# Nanobody mutations at the interface with a Novosphingobium ABM domain-containing protein

The target was an ABM domain-containing protein from unclassified Novosphingobium.

Target sequence: MDLLIKHYVLRAKEGAAEALLAELGRLSELLSALDGVVGVDIWQDEADANRCIFIERWQSAAHYAEGSQRIDKAAFKALIAHLGAPPEVSTLNARGVGEG

Starting nanobody, numbered sequentially along the chain: QVQLQESGGGLVQAGGSLRLSCAASGRTFSILLMGWFRQAPGKEREFVAAVDVGDGTTYNADSVKGRFTISRDNAKNTVSLQMNSLKPEDTAVYYCAAFVDNPDSTIPTAYWGQGTQVTVSS

All structures and effects on binding were obtained by computation, not by experiment.

## The CDR3 and CDR1 contacts

S105G was predicted to weaken binding relative to the starting design, the initial reference. The backbone of binder S105 had hydrogen-bonded to target Y64, and the mutant gave no reliable model of the complex. Glycine retains the backbone groups, so added CDR3 flexibility may have been responsible.

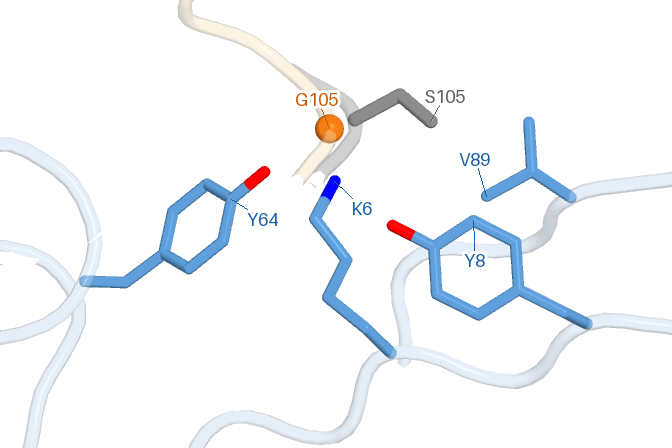
S105G near target K6, Y8, Y64 and V89, with the old side chain in gray, the new in orange and target residues in blue. Dashes in these pictures mark polar contacts in a single prediction; some don't hold up in repeat predictions, and the text doesn't count them.

With L33I, the nanobody was predicted to bind about as tightly as the reference. This CDR1 leucine lay against target I80. Isoleucine, equally large and hydrophobic, kept that contact and also reached target K77 without evident benefit. Leucine was retained.

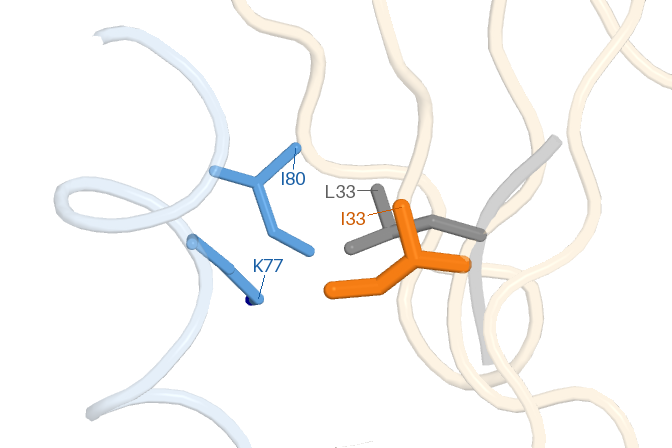
L33I beside target K77 and I80.

L32E+F99V was a predicted loss for binding. In the reference, L32 in CDR1 rested on target K73 and F99 in CDR3 on target I80. The mutant could not be placed with confidence. Both mutations removed hydrophobic surface, but their effects could not be separated.

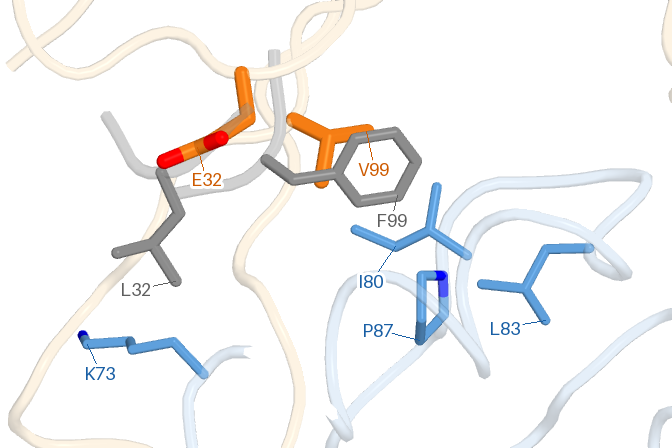
L32E+F99V with target K73, I80, L83 and P87.

The main finding for F99W+I107Y was a weaker predicted interaction. Binder F99 had contacted target I80, while I107 in CDR3 sat among target Y8, L10, L27 and P87. No dependable binding geometry emerged. Either larger side chain may have crowded these mostly nonpolar surroundings.

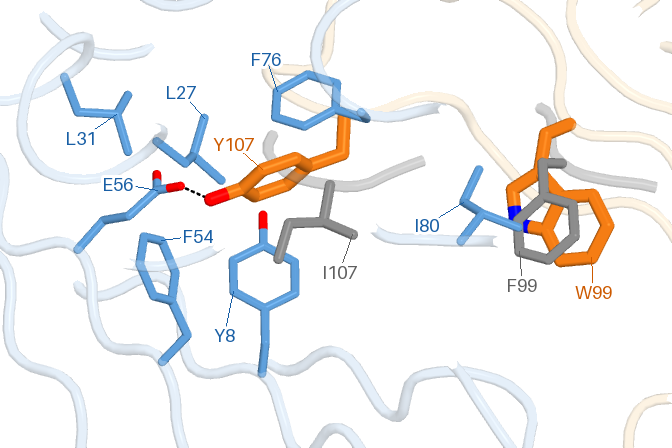
F99W+I107Y with target Y8, L27, L31, F54, E56, F76 and I80.

The next mutant carried I107V alone, and the outcome was a large decline in predicted binding. Its position on the target was uncertain. Valine is only one methylene smaller than isoleucine, which suggested that the pocket around target Y8, L10, L27 and P87 needed to be closely filled.

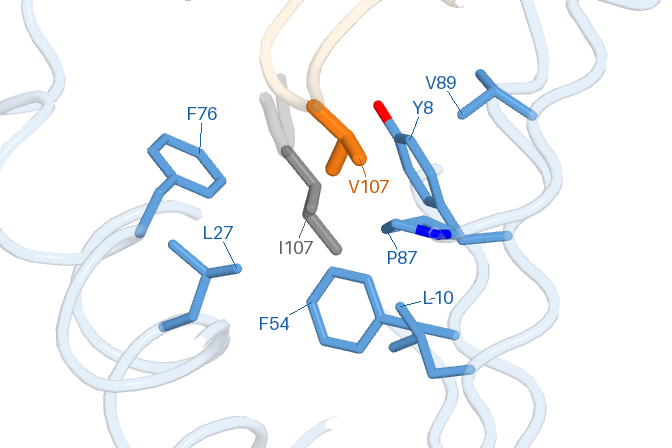
I107V among target Y8, L10, L27, F54, F76, P87 and V89.

D52E+A110I weakened computed binding. Binder D52 in CDR2 had formed a salt bridge with target K77, and A110 in CDR3 had touched target P86. The mutant yielded no trustworthy complex, leaving it open whether the longer acid, the branched isoleucine or both were at fault.

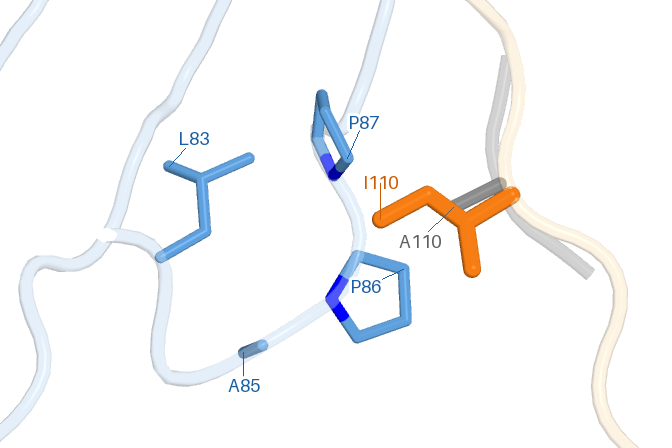
A110I near target L83, A85, P86 and P87.

With L32E+P108F, the nanobody was predicted to bind more loosely. Binder E32 kept leucine's contact with target K73 and added a salt bridge, while F108 in CDR3 lay against target F76 as the proline had. However, binder T106 lost a hydrogen bond to target Y64. Removing the rigid proline may have disturbed the loop, although neither mutation was tested alone.

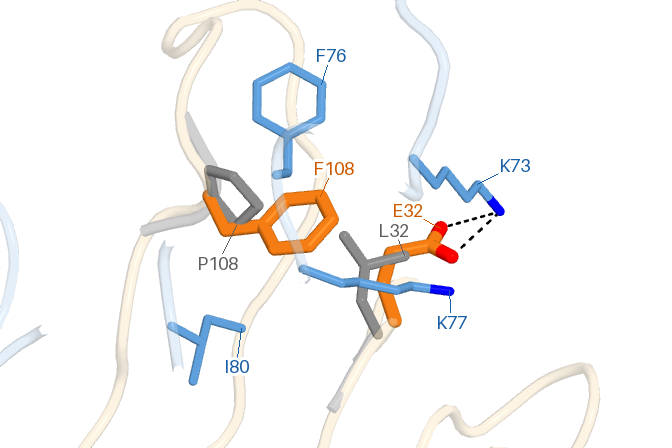
L32E+P108F with target K73, F76, K77 and I80.

F99L was a loss for predicted binding, and the mutant had no well-defined placement. Because leucine is also hydrophobic, the size or flat shape of the phenylalanine ring probably mattered against target I80. The starting design remained the reference.

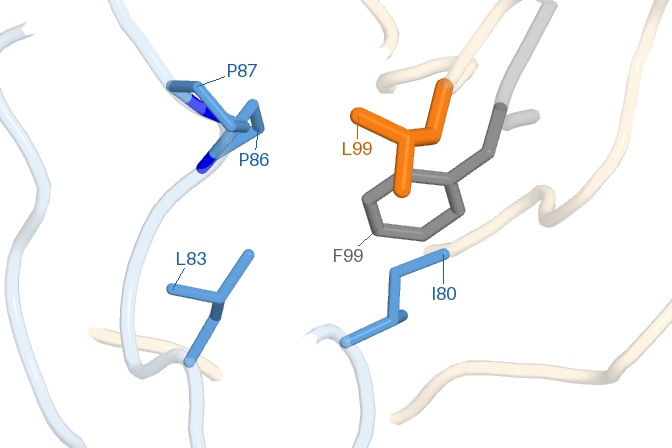
F99L near target I80, L83, P86 and P87.

## CDR2 and the helix around target K77

The main effect of D52W was to strengthen the predicted interaction. Tryptophan gave up the aspartate's salt bridge with target K77 but spread across target K73, A74 and K77. Covering the alanine and the nonpolar stems of both lysines apparently outweighed the lost charge pair, even though framework E44 now lay near the similarly charged target D48. This mutant became the reference.

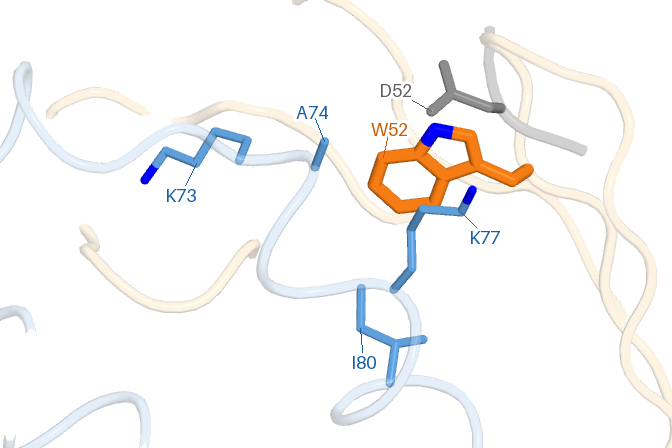
D52W against target K73, A74, K77 and I80.

G54R was then introduced into CDR2, with essentially no change in predicted binding. The glycine had made no consistent contact, whereas arginine formed a salt bridge with target D72. Binder F37 and Y59 lost contact with target G84 and A81, respectively, and binder E44 was no longer near target D48. These changes may have cancelled out, and the reference was unchanged.

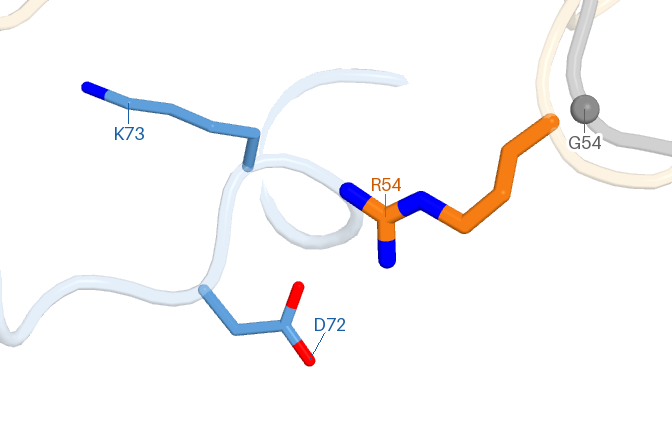
G54R near target D72 and K73.

T57S had no clear effect on computed binding. This CDR2 threonine only grazed target K77, and the smaller serine hydrogen-bonded to it. Contacts were lost between binder Y59 and target A81 and between binder I107 and target P87, possibly offsetting the new bond. The mutant was not adopted.

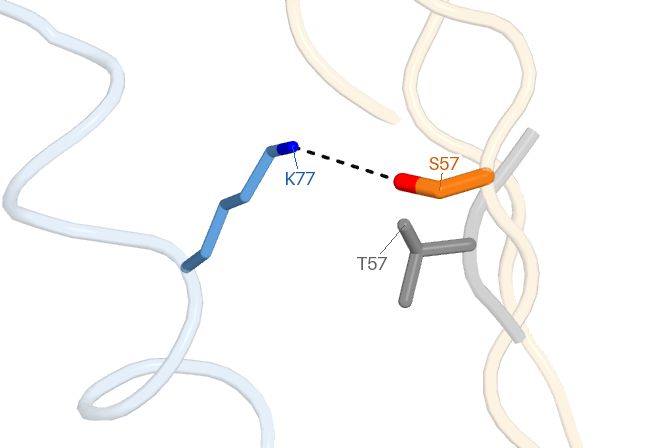
T57S beside target K77.

## The surface around target P86 and the loop contacts

With T57S+A110L, the nanobody was predicted to bind more tightly. S57 again hydrogen-bonded to target K77. Binder A110 had only brushed target P86 in the reference, whereas leucine pressed against both P86 and I80. In the framework, F37 shifted from target G84 to I80, and E44 exchanged its salt bridge with target R11 for a hydrogen bond to the backbone of target E14, despite their like charges.

Since T57S alone had been neutral, the gain probably came from leucine's added hydrophobic contact, by itself or together with the serine. Both mutations entered the reference.

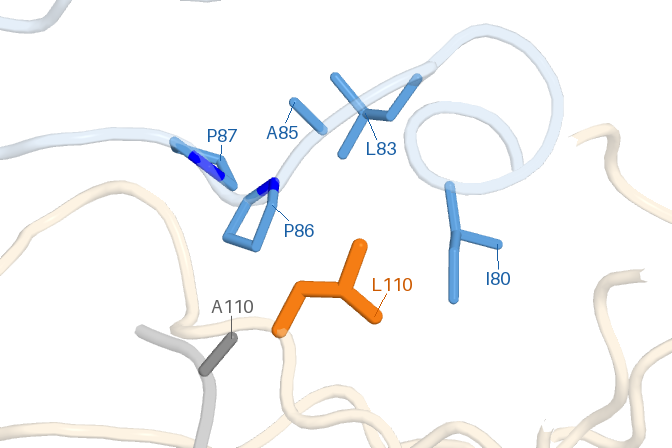
A110L with target I80, L83, A85, P86 and P87.

L32M+D104K was a large predicted loss for binding. Methionine preserved the contact with target K73, and binder residue 104 in CDR3 kept its backbone hydrogen bond to target K6. Binder W52 lost contact with target A74, and binder F99 with target L83. Placing a lysine near target K6 may have caused repulsion, but the contacts did not establish this or single out either mutation.

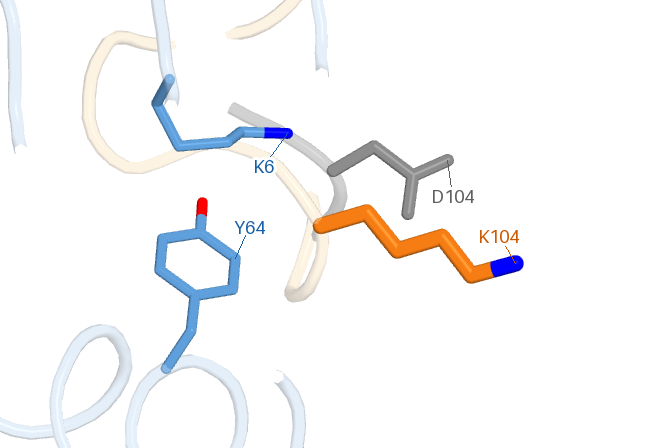
D104K near target K6 and Y64.

The key result for L110W was a much weaker predicted interaction. Leucine had fitted against target I80 and P86, but the tryptophan mutant could not be reliably positioned. The indole ring was probably too bulky for a space that accommodated alanine and leucine.

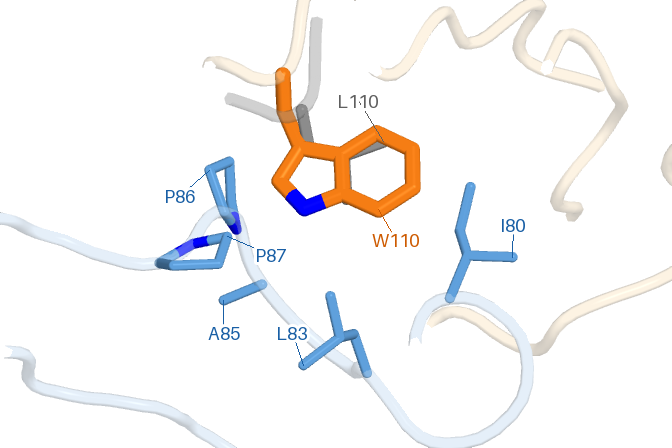
L110W laid onto the earlier design's pose, with target I80, L83, A85, P86 and P87.

D55W was introduced into CDR2, and predicted binding declined sharply. The aspartate had formed a salt bridge with target K77, whereas tryptophan found no lasting contact, and binder S105 also lost touch with target V89. Unlike at position 52, the ring apparently offered no packing to compensate for the lost charge.

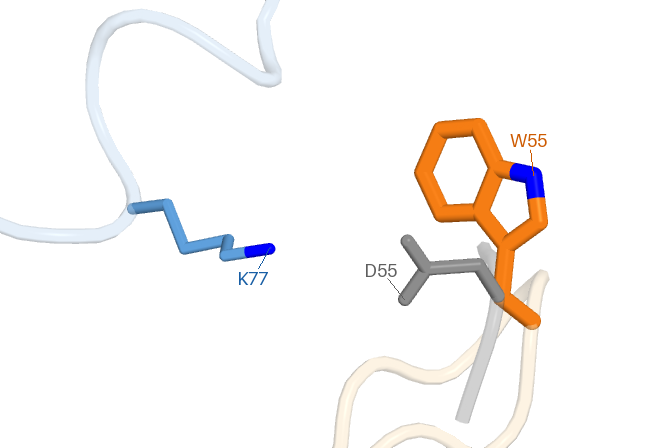
D55W near target K77.

T106I+P108D greatly weakened predicted binding, and no credible complex was obtained. Binder T106 had hydrogen-bonded to target Y8 and E56 through its side chain and to target Y8 and Y64 through its backbone, while P108 lay on target F76. Isoleucine lacks the hydroxyl, and aspartate replaces a rigid nonpolar ring with a charge. Either could have contributed.

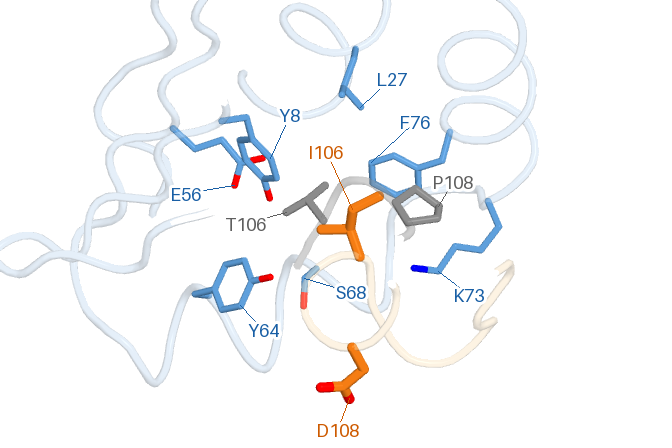
T106I+P108D with target Y8, L27, E56, Y64, S68, K73 and F76.

With G54R, now added to the reference containing S57 and L110, the nanobody was predicted to bind more tightly. Arginine again formed a salt bridge with target D72 where glycine had made no regular contact. This time no other contacts were lost, which may explain why a previously neutral mutation helped. It was retained.

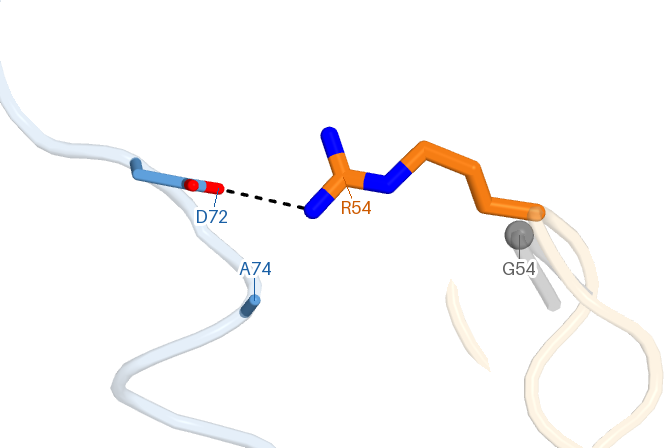
G54R near target D72 and A74.

## The interface as a whole

The best design carried D52W+G54R+T57S+A110L. Its predicted binding was far better than that of the starting nanobody, and its interface was modelled with confidence.

Final sequence: QVQLQESGGGLVQAGGSLRLSCAASGRTFSILLMGWFRQAPGKEREFVAAVWVRDGSTYNADSVKGRFTISRDNAKNTVSLQMNSLKPEDTAVYYCAAFVDNPDSTIPTLYWGQGTQVTVSS

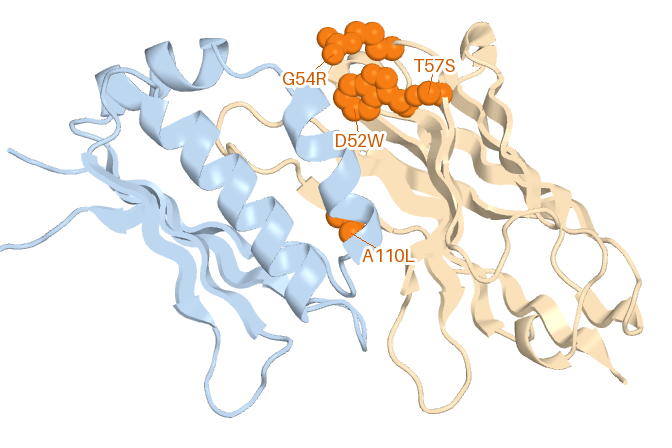
The final complex, with the target in pale blue, the binder in pale orange and side chains differing from the start as orange spheres.

The predictions favored a closely fitted CDR3. In the final model, binder I107 lay among target Y8, L10, F54 and P87, and the F99 ring contacted target F76, L79, I80 and L83. Position 110 favored a medium-sized hydrophobic leucine against target I80 and P86. Binder residues 104–106 supplied backbone hydrogen bonds, the T106 hydroxyl engaged target Y8, E56 and Y64, and P108 rested on target F76.

Along the target helix, the predictions favored a broad aromatic side chain at binder position 52 over K73, A74 and K77, and, in the final background, arginine at 54 opposite D72. Serine at 57 was neutral alone, and position 33 accepted leucine or isoleucine. D55 was better kept than replaced by tryptophan, although its salt bridge was not evident in the final model.

The predictions argued against shrinking F99 or I107, glycine at 105, and tryptophan at 55 or 110. Changes at 32, 104, 106 and 108 were unfavorable too, but were tested only in pairs. Overall, new contacts were most useful where the fitted CDR3 core was preserved.